# Notebook: a nanobody against a ketosteroid isomerase-like protein

Target, a ketosteroid isomerase-like protein from Pseudomonadota (possibly one domain of it): MSINRDTVASFYAALAAGDAGAALGTMAEDINWVGMDGWPYRATGRGPEAVAEGILAPMMADWEHLTVTPASILDAGDVVVATGRYGGVHRSTGKTLDVAFAHLWEVNDGKLAGFRQFTDTLLVDRAMR

Starting binder, a nanobody of 118 residues: EVQLQESGGGLVQAGGSLRLSCAASGSNFSSLWMGWYRQAPGKQREVVAVITSSGGASYVDSVKGRFTISRDNAKNTVYLQMNSLKPEDTAVYYCNVIKLFSIEEGEWGKGTLVTVSS

Structure prediction before any mutation:
């Protein structure tokens, strides 16, 4: 098992446990978090606090029973690729989200240093309207 | 386990203000994300505001610009300042720990009733 793959897996495990401190603790202080074009949430800078405030907290406010469920986590050398599904219910519309994602992770020195997200933002947008 | 006690509710005229408090007992309050929720008669409990461990706040659309969530880690307390209150804000208000991407519910306190009359 690769150390980089294990680092990425620990992030998803922390999210599933609801442990914000553990999830943010996997990140490098200058993590670069790049969401899919059209994703409604955006960090205003680098670092775990920017991710927490710009992305994770607004998502918790907007969505009920929100889940990020990896199906596969593959060490591809320079990056780790995770694929899986987002699930949840939008609080304002009552509509269900069930979409696939791919996440590309850069891991440096045992910390998450970069994140790039690919997902179906049309389905996300439809659930929000 | 975290024990929660809400206070500060009451009867207020539309346009008025109230400040709710949530006293939390237990370790690691400063590392927890906290939220305010409300439950109106005949409706499901819903989140109103979220505050991160570092103080970053997010709100549902219906309260943006009117409500402010804050925390005092030295007192293990979360606050909800509610301004420009509307009759639609009438509900029992609860605080609880926010668990990221988890469907587990923590224990709920008794809540504090806010009634907004027109």

Both chains are numbered sequentially from their first residue. The structures and the effects of the edits were computed, read from a structure prediction model's confidence in the interface, and nothing was measured.

The target site is mostly helical. Leu15, Ala16, Ala17, Ala20, Ala23 and Leu24 line one stretch, and Ala52, Leu56, Ala57, Pro58, Met59, Met60 and Ala61 line another. These are nonpolar side chains, many of them small. Glu49, Glu53 and Asp62 add negative charge, and the loops bring Gly18, Asp19, Glu64, His65, Leu66, Arg91 and Ser92. A binder therefore meets a greasy surface with an acidic rim. The starting design had no confidently predicted pose on it, so it offered no contacts to reason from. It served as the first reference, and each variant was compared with the best design so far.

## The middle of CDR3

The first variant carried the edit L100M, leucine to methionine in the binder's CDR3 loop. The predicted effect was negative, and the reference stayed as it was. Both side chains are nonpolar and similar in bulk, though methionine is more flexible. Neither version was placed with confidence, so the contacts could not explain the result.

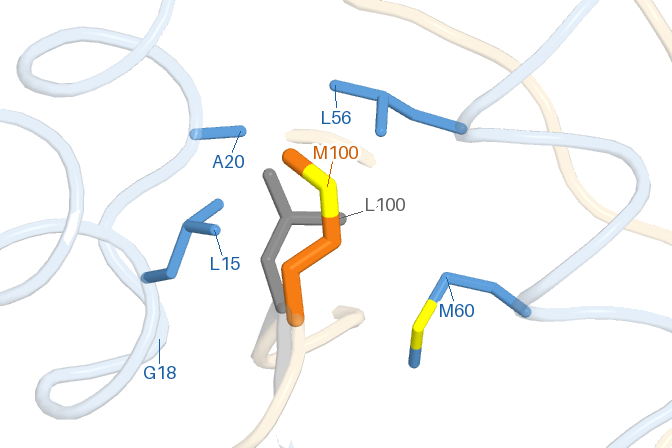
Close-up of L100M, with the old side chain in gray, the new one in orange and the target's Leu15, Gly18, Ala20, Leu56 and Met60 in blue. Only one of the repeated predictions is pictured each time, with dashes for its possible hydrogen bonds; some don't hold up in repeat predictions, and the text doesn't count them.

The next variant tested I103F, which put an aromatic ring in place of a branched aliphatic side chain further along CDR3. Its predicted effect was also negative, and isoleucine was kept. Phenylalanine is larger and flat, but with no reliable pose before or after the edit, a clash could not be told from a lost contact.

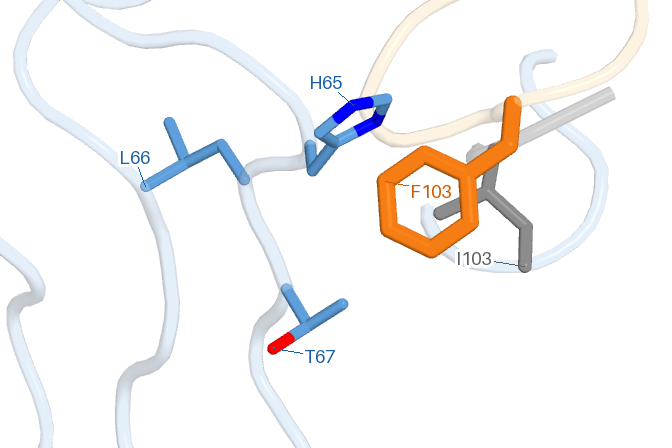
Close-up of I103F, with the target's His65, Leu66 and Thr67 drawn.

L100G returned to position 100 and removed the side chain altogether. The model again predicted a negative effect, and Leu100 remained in the reference. Glycine offers no nonpolar surface and makes a loop more flexible, and either could plausibly hurt. The interface was still unresolved, so this remained a guess.

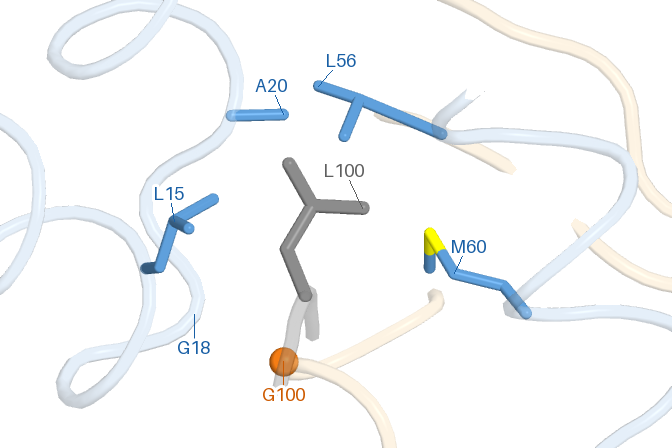
Close-up of L100G, with the target's Leu15, Gly18, Ala20, Leu56 and Met60 drawn.

K99R exchanged one positively charged CDR3 side chain for another. The predicted effect was positive, and Arg99 entered the reference. The complex now had a confident pose, in which Arg99 packed against the target's Gly18. Arginine keeps the charge of lysine and has a broader, flatter end. Because Lys99 had no trusted pose for comparison, the contacts did not show why arginine did better.

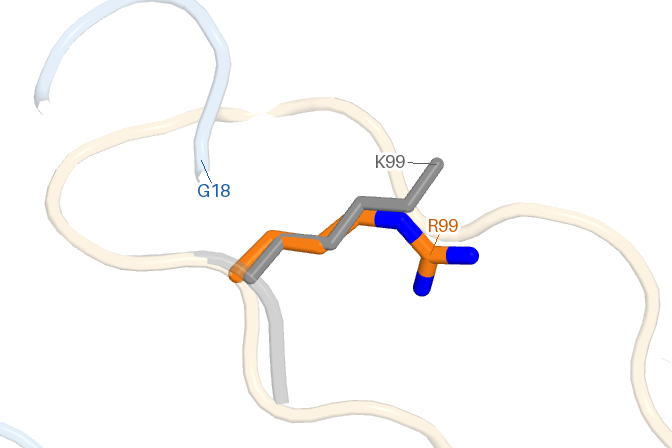
Close-up of K99R, with the target's Gly18 drawn.

## The far end of CDR3 and the turn of CDR2

E105I replaced a negative charge near the end of CDR3 with a nonpolar side chain. The predicted effect was neutral, so the edit was not carried forward. Neither Glu105 nor Ile105 held a steady contact with the target, which fits a position that matters little. There were shifts elsewhere: the binder's Val47 and Val50 lost their packing on the target's Ala61, Ile98 lost Met60, and the binder's Asp61 came near the target's Asp62, a pairing of like charges. The contacts did not show what offset these apparent losses.

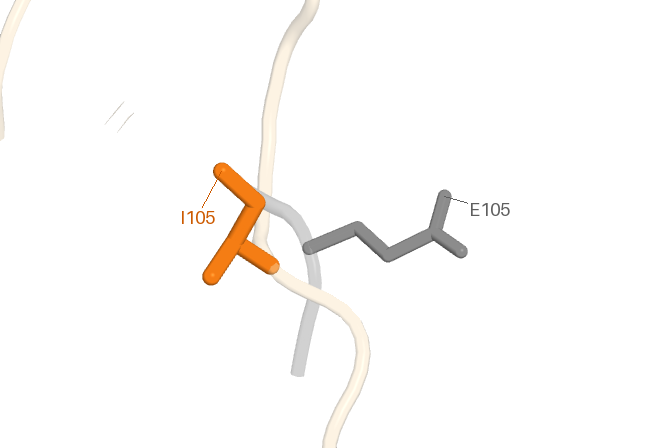
Close-up of E105I, with the old binder laid onto the new pose; no target residue is close enough to be drawn.

F101T swapped an aromatic CDR3 side chain for a small polar one. The predicted effect was strongly negative, and Phe101 stayed. In the reference, that ring lay against the target's Leu15, Leu56, Met59, Met60, Leu66, Thr67 and Val68, a largely nonpolar pocket. With threonine the confident pose was gone. The likely reason is that threonine is too small and too polar to replace the ring's greasy surface.

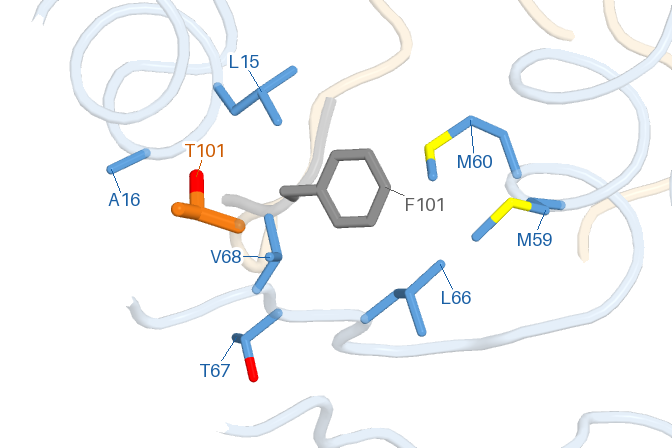
Close-up of F101T, with the variant laid onto the earlier design's pose and the target's Leu15, Ala16, Met59, Met60, Leu66, Thr67 and Val68 drawn.

G56S added a small hydroxyl-bearing side chain to a glycine in CDR2. The predicted effect was strongly negative, and the glycine was retained. Gly56 had only grazed the target's Glu53, yet the serine variant had no reliable pose. A slight contact can still mark a tight place: the inference is that there was little room here for a side chain, or that the loop needed glycine's freedom.

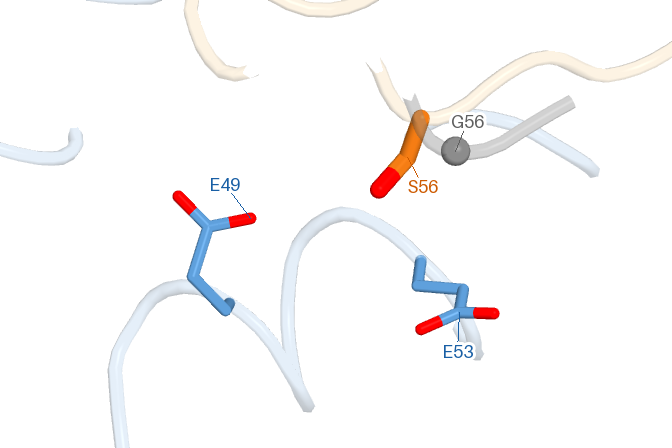
Close-up of G56S, with the target's Glu49 and Glu53 drawn.

## CDR3 beside the Gly18 loop

S102F placed an aromatic ring where CDR3 had a small polar serine. The predicted effect was positive, and Phe102 joined Arg99 in the reference. The contacts did not account for the gain. Ser102 had lightly touched the target's Leu15, Ala16, Ala17, Gly18 and Leu66, while Phe102 showed no steady contact of its own. Elsewhere, Val47 and Val50 again came away from the target's Ala61, Leu100 lost its packing on Leu15, and the binder's Asp61 neared the target's Asp62.

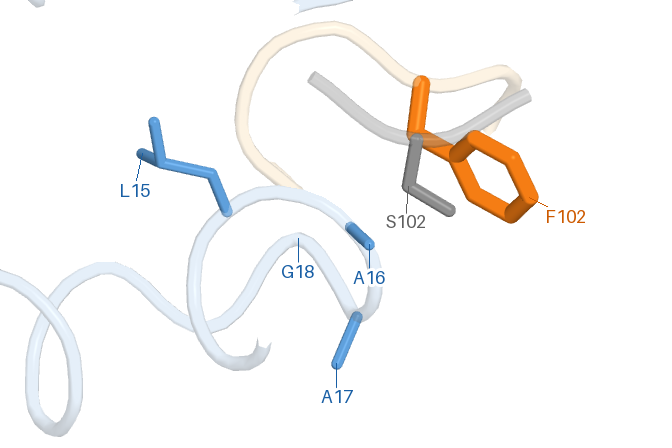
Close-up of S102F, with the target's Leu15, Ala16, Ala17 and Gly18 drawn.

R99K put back the lysine found in the starting design, now with Phe102 in the same loop. The predicted effect was positive and large, and Lys99 was carried forward. Both side chains packed on the target's Gly18, so the listed contact did not separate them. Arginine had been favored over lysine when residue 102 was serine. With phenylalanine there the preference reversed, which suggests that the two positions depend on each other. Lysine's slimmer end may have suited the more crowded loop.

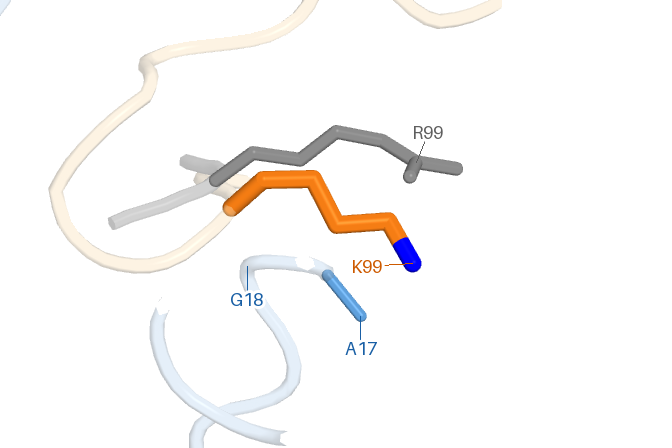
Close-up of R99K, with the target's Ala17 and Gly18 drawn.

## CDR2 along the acidic helix

Y59W exchanged one aromatic side chain at the edge of CDR2 for a larger one. The predicted effect was negative, and Tyr59 was kept. Tyrosine had lightly touched the target's Ala61 and Asp62; tryptophan touched only Ala61. The binder's Ile103 gained packing on Ala17, but that did not rescue the variant. Tryptophan's extra bulk may have fitted poorly at this thin edge.

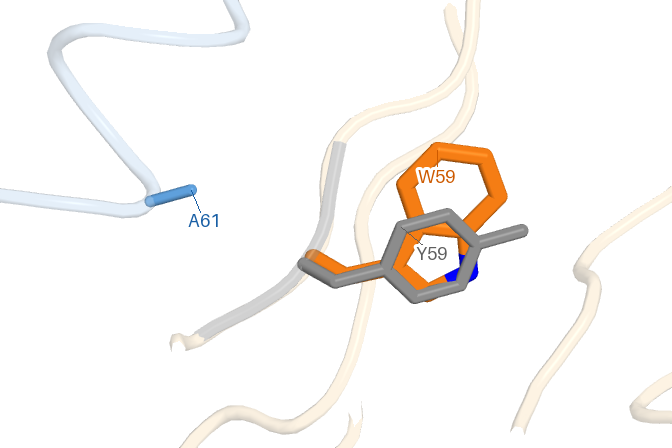
Close-up of Y59W, with the target's Ala61 drawn.

S54K put a long, positively charged side chain in CDR2, opposite two target glutamates. The predicted effect was negative, and Ser54 remained. Serine had packed on Glu49 and hydrogen-bonded to Glu53. Lysine kept the packing but lost the hydrogen bond, and no salt bridge appeared in its place. Opposite charge looked attractive on paper, but the short polar side chain seems to have suited this spot better.

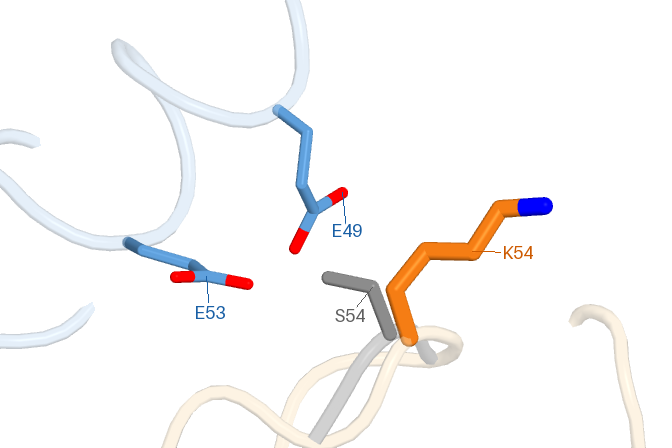
Close-up of S54K, with the target's Glu49 and Glu53 drawn.

G56D gave the CDR2 glycine an acidic side chain. The predicted effect was strongly negative, and the reference kept Gly56. The light contact with the target's Glu53 disappeared along with the confident pose. Repulsion between two acids could contribute, but uncharged serine had failed here just as badly, so the presence of any side chain was the simpler explanation.

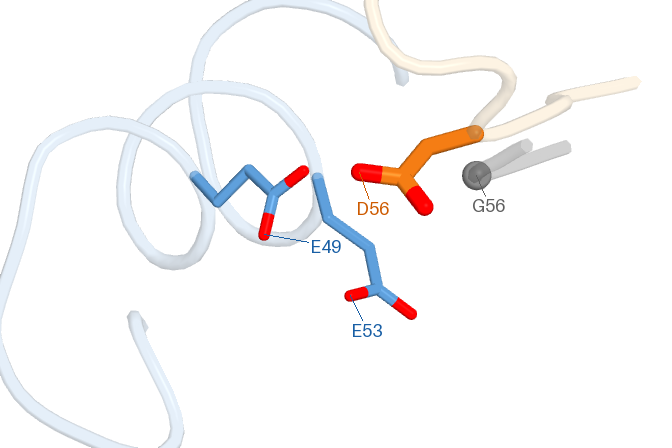
Close-up of G56D, with the target's Glu49 and Glu53 drawn.

S58D replaced a small neutral CDR2 side chain with a charged one. The predicted effect was strongly negative, and Ser58 stayed. Serine had packed against the target's Ala57, whereas the aspartate variant had no trustworthy pose. A negative charge set against a nonpolar alanine, on a surface that is already acidic nearby, is a plausible cause.

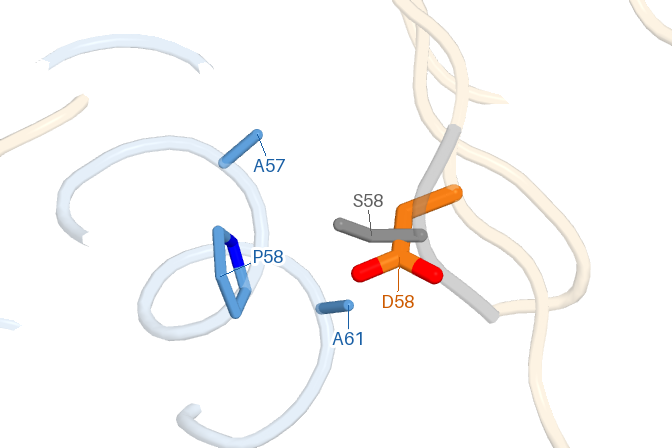
Close-up of S58D, with the target's Ala57, Pro58 and Ala61 drawn.

## CDR3 and its neighbors over the helices

F102H changed the CDR3 phenylalanine to histidine, a smaller aromatic ring that can also form hydrogen bonds. The predicted effect was positive, and His102 entered the reference. Phe102 had packed on the target's Ala16. His102 kept that packing, added Gly18, and its side chain hydrogen-bonded to the backbone of Ala16. Leu100 also gained packing on Met60. The likely advantage is a ring that still covers small residues while satisfying a polar backbone group.

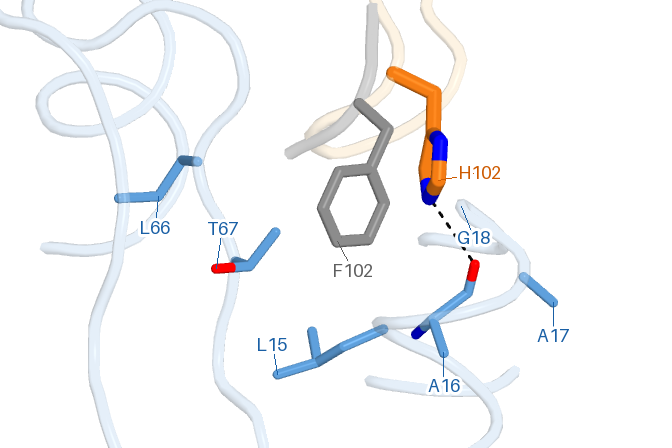
Close-up of F102H, with the target's Leu15, Ala16, Ala17, Gly18, Leu66 and Thr67 drawn.

G56P introduced a rigid, ring-closed residue at the CDR2 glycine. The predicted effect was strongly negative, and Gly56 was kept. The slight touch on the target's Glu53 was lost with the pose. Proline has no charge, and it is both bulkier and stiffer than glycine, which again fits a need for little bulk, a flexible backbone, or both.

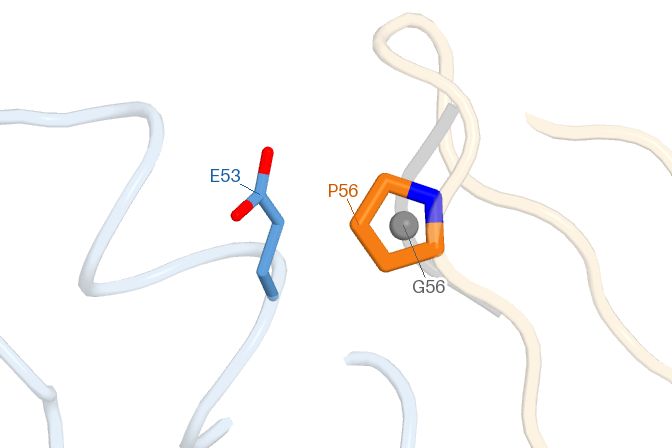
Close-up of G56P, with the target's Glu53 drawn.

W33Y trimmed a large aromatic side chain in CDR1 to a smaller one with a hydroxyl group. The predicted effect was strongly negative, and Trp33 remained. Tryptophan had packed across the target's Ala20, Ala52, Ala57 and Met60, bridging both helical stretches. The tyrosine variant had no reliable pose, probably because the smaller ring covered less of this nonpolar surface.

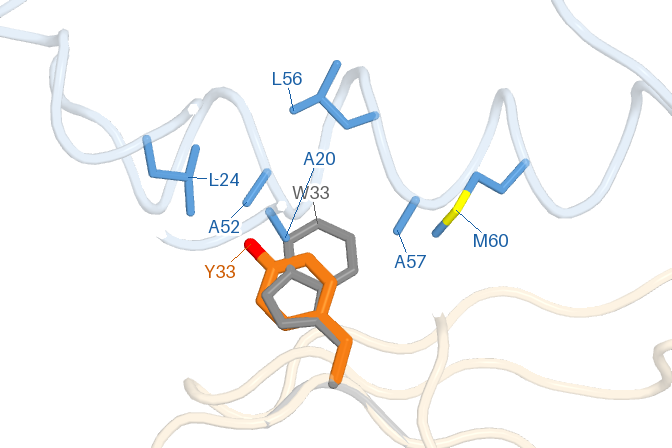
Close-up of W33Y, with the variant laid onto the earlier design's pose and the target's Ala20, Leu24, Ala52, Leu56, Ala57 and Met60 drawn.

L100M was tried again, this time in a reference with a confident interface. The predicted effect was strongly negative, and Leu100 stayed. Leucine had packed on the target's Leu15, Gly18, Ala20, Leu56 and Met60, and its backbone had hydrogen-bonded with that of Gly18. None of this was confidently retained with methionine. Leucine's compact, branched shape probably filled the space better than a longer, flexible chain.

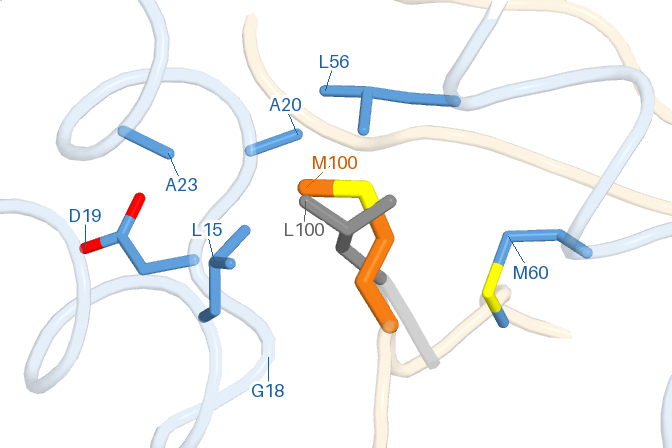
Close-up of L100M, with the target's Leu15, Gly18, Asp19, Ala20, Ala23, Leu56 and Met60 drawn.

G56R placed a long, positively charged side chain at the CDR2 glycine. The predicted effect was strongly negative, and Gly56 was retained. Even a charge opposite to that of the target's Glu53 did not preserve the pose, which again points to the side chain's presence rather than its charge.

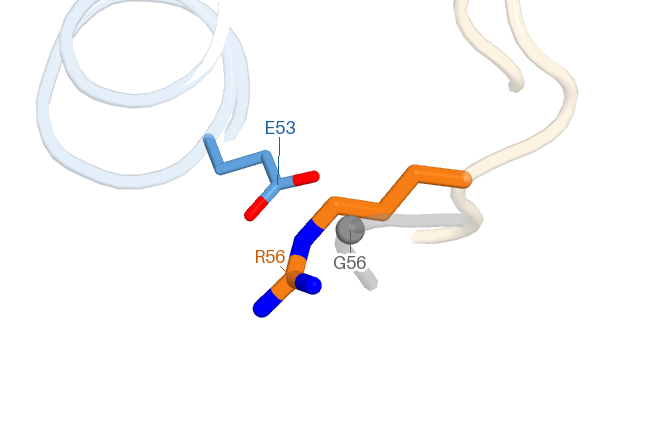
Close-up of G56R, with the target's Glu53 drawn.

## What this target wants from a binder

The overall best was the reference set by F102H, whose predicted improvement over the starting design was large. Since position 99 had returned to lysine, the two differed only at position 102, where serine had become histidine.

Final binder: EVQLQESGGGLVQAGGSLRLSCAASGSNFSSLWMGWYRQAPGKQREVVAVITSSGGASYVDSVKGRFTISRDNAKNTVYLQMNSLKPEDTAVYYCNVIKLFHIEEGEWGKGTLVTVSS

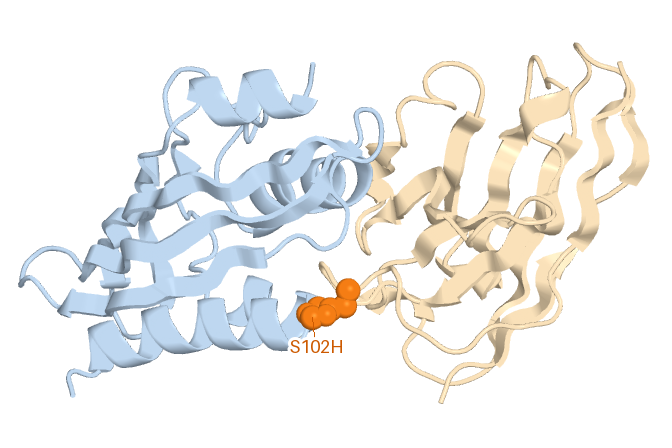
The whole final complex, with the target in pale blue, the binder in pale orange and the side chain that differs from the start as orange spheres.

The predictions favor a nonpolar core. Trp33, Leu100 and Phe101 carried much of it, covering the target's alanines, leucines and methionines. Position 33 favored tryptophan's broad ring over tyrosine, position 100 leucine over methionine or glycine, and position 101 an aromatic ring over threonine. Ile103 packed on Met60 and was preferred to phenylalanine, although that comparison was made before there was a confident pose.

Around the core, position 102 favored an aromatic side chain, best of all histidine, which could also bond to the backbone of Ala16. Position 99 favored a positive charge beside Gly18, but the choice between lysine and arginine depended on its neighbor.

CDR2 called for restraint: glycine at 56, small serines at 54 and 58, and tyrosine rather than tryptophan at 59. Serine, aspartate, proline and arginine all failed at 56, so bulk there is best avoided, whatever its charge. Lysine at 54 and aspartate at 58 were also disfavored. Position 105 tolerated either glutamate or isoleucine when tested. At the rim, Glu104 formed a salt bridge with the target's Arg91 but also sat near Glu64. That position was never varied, so its value remains open.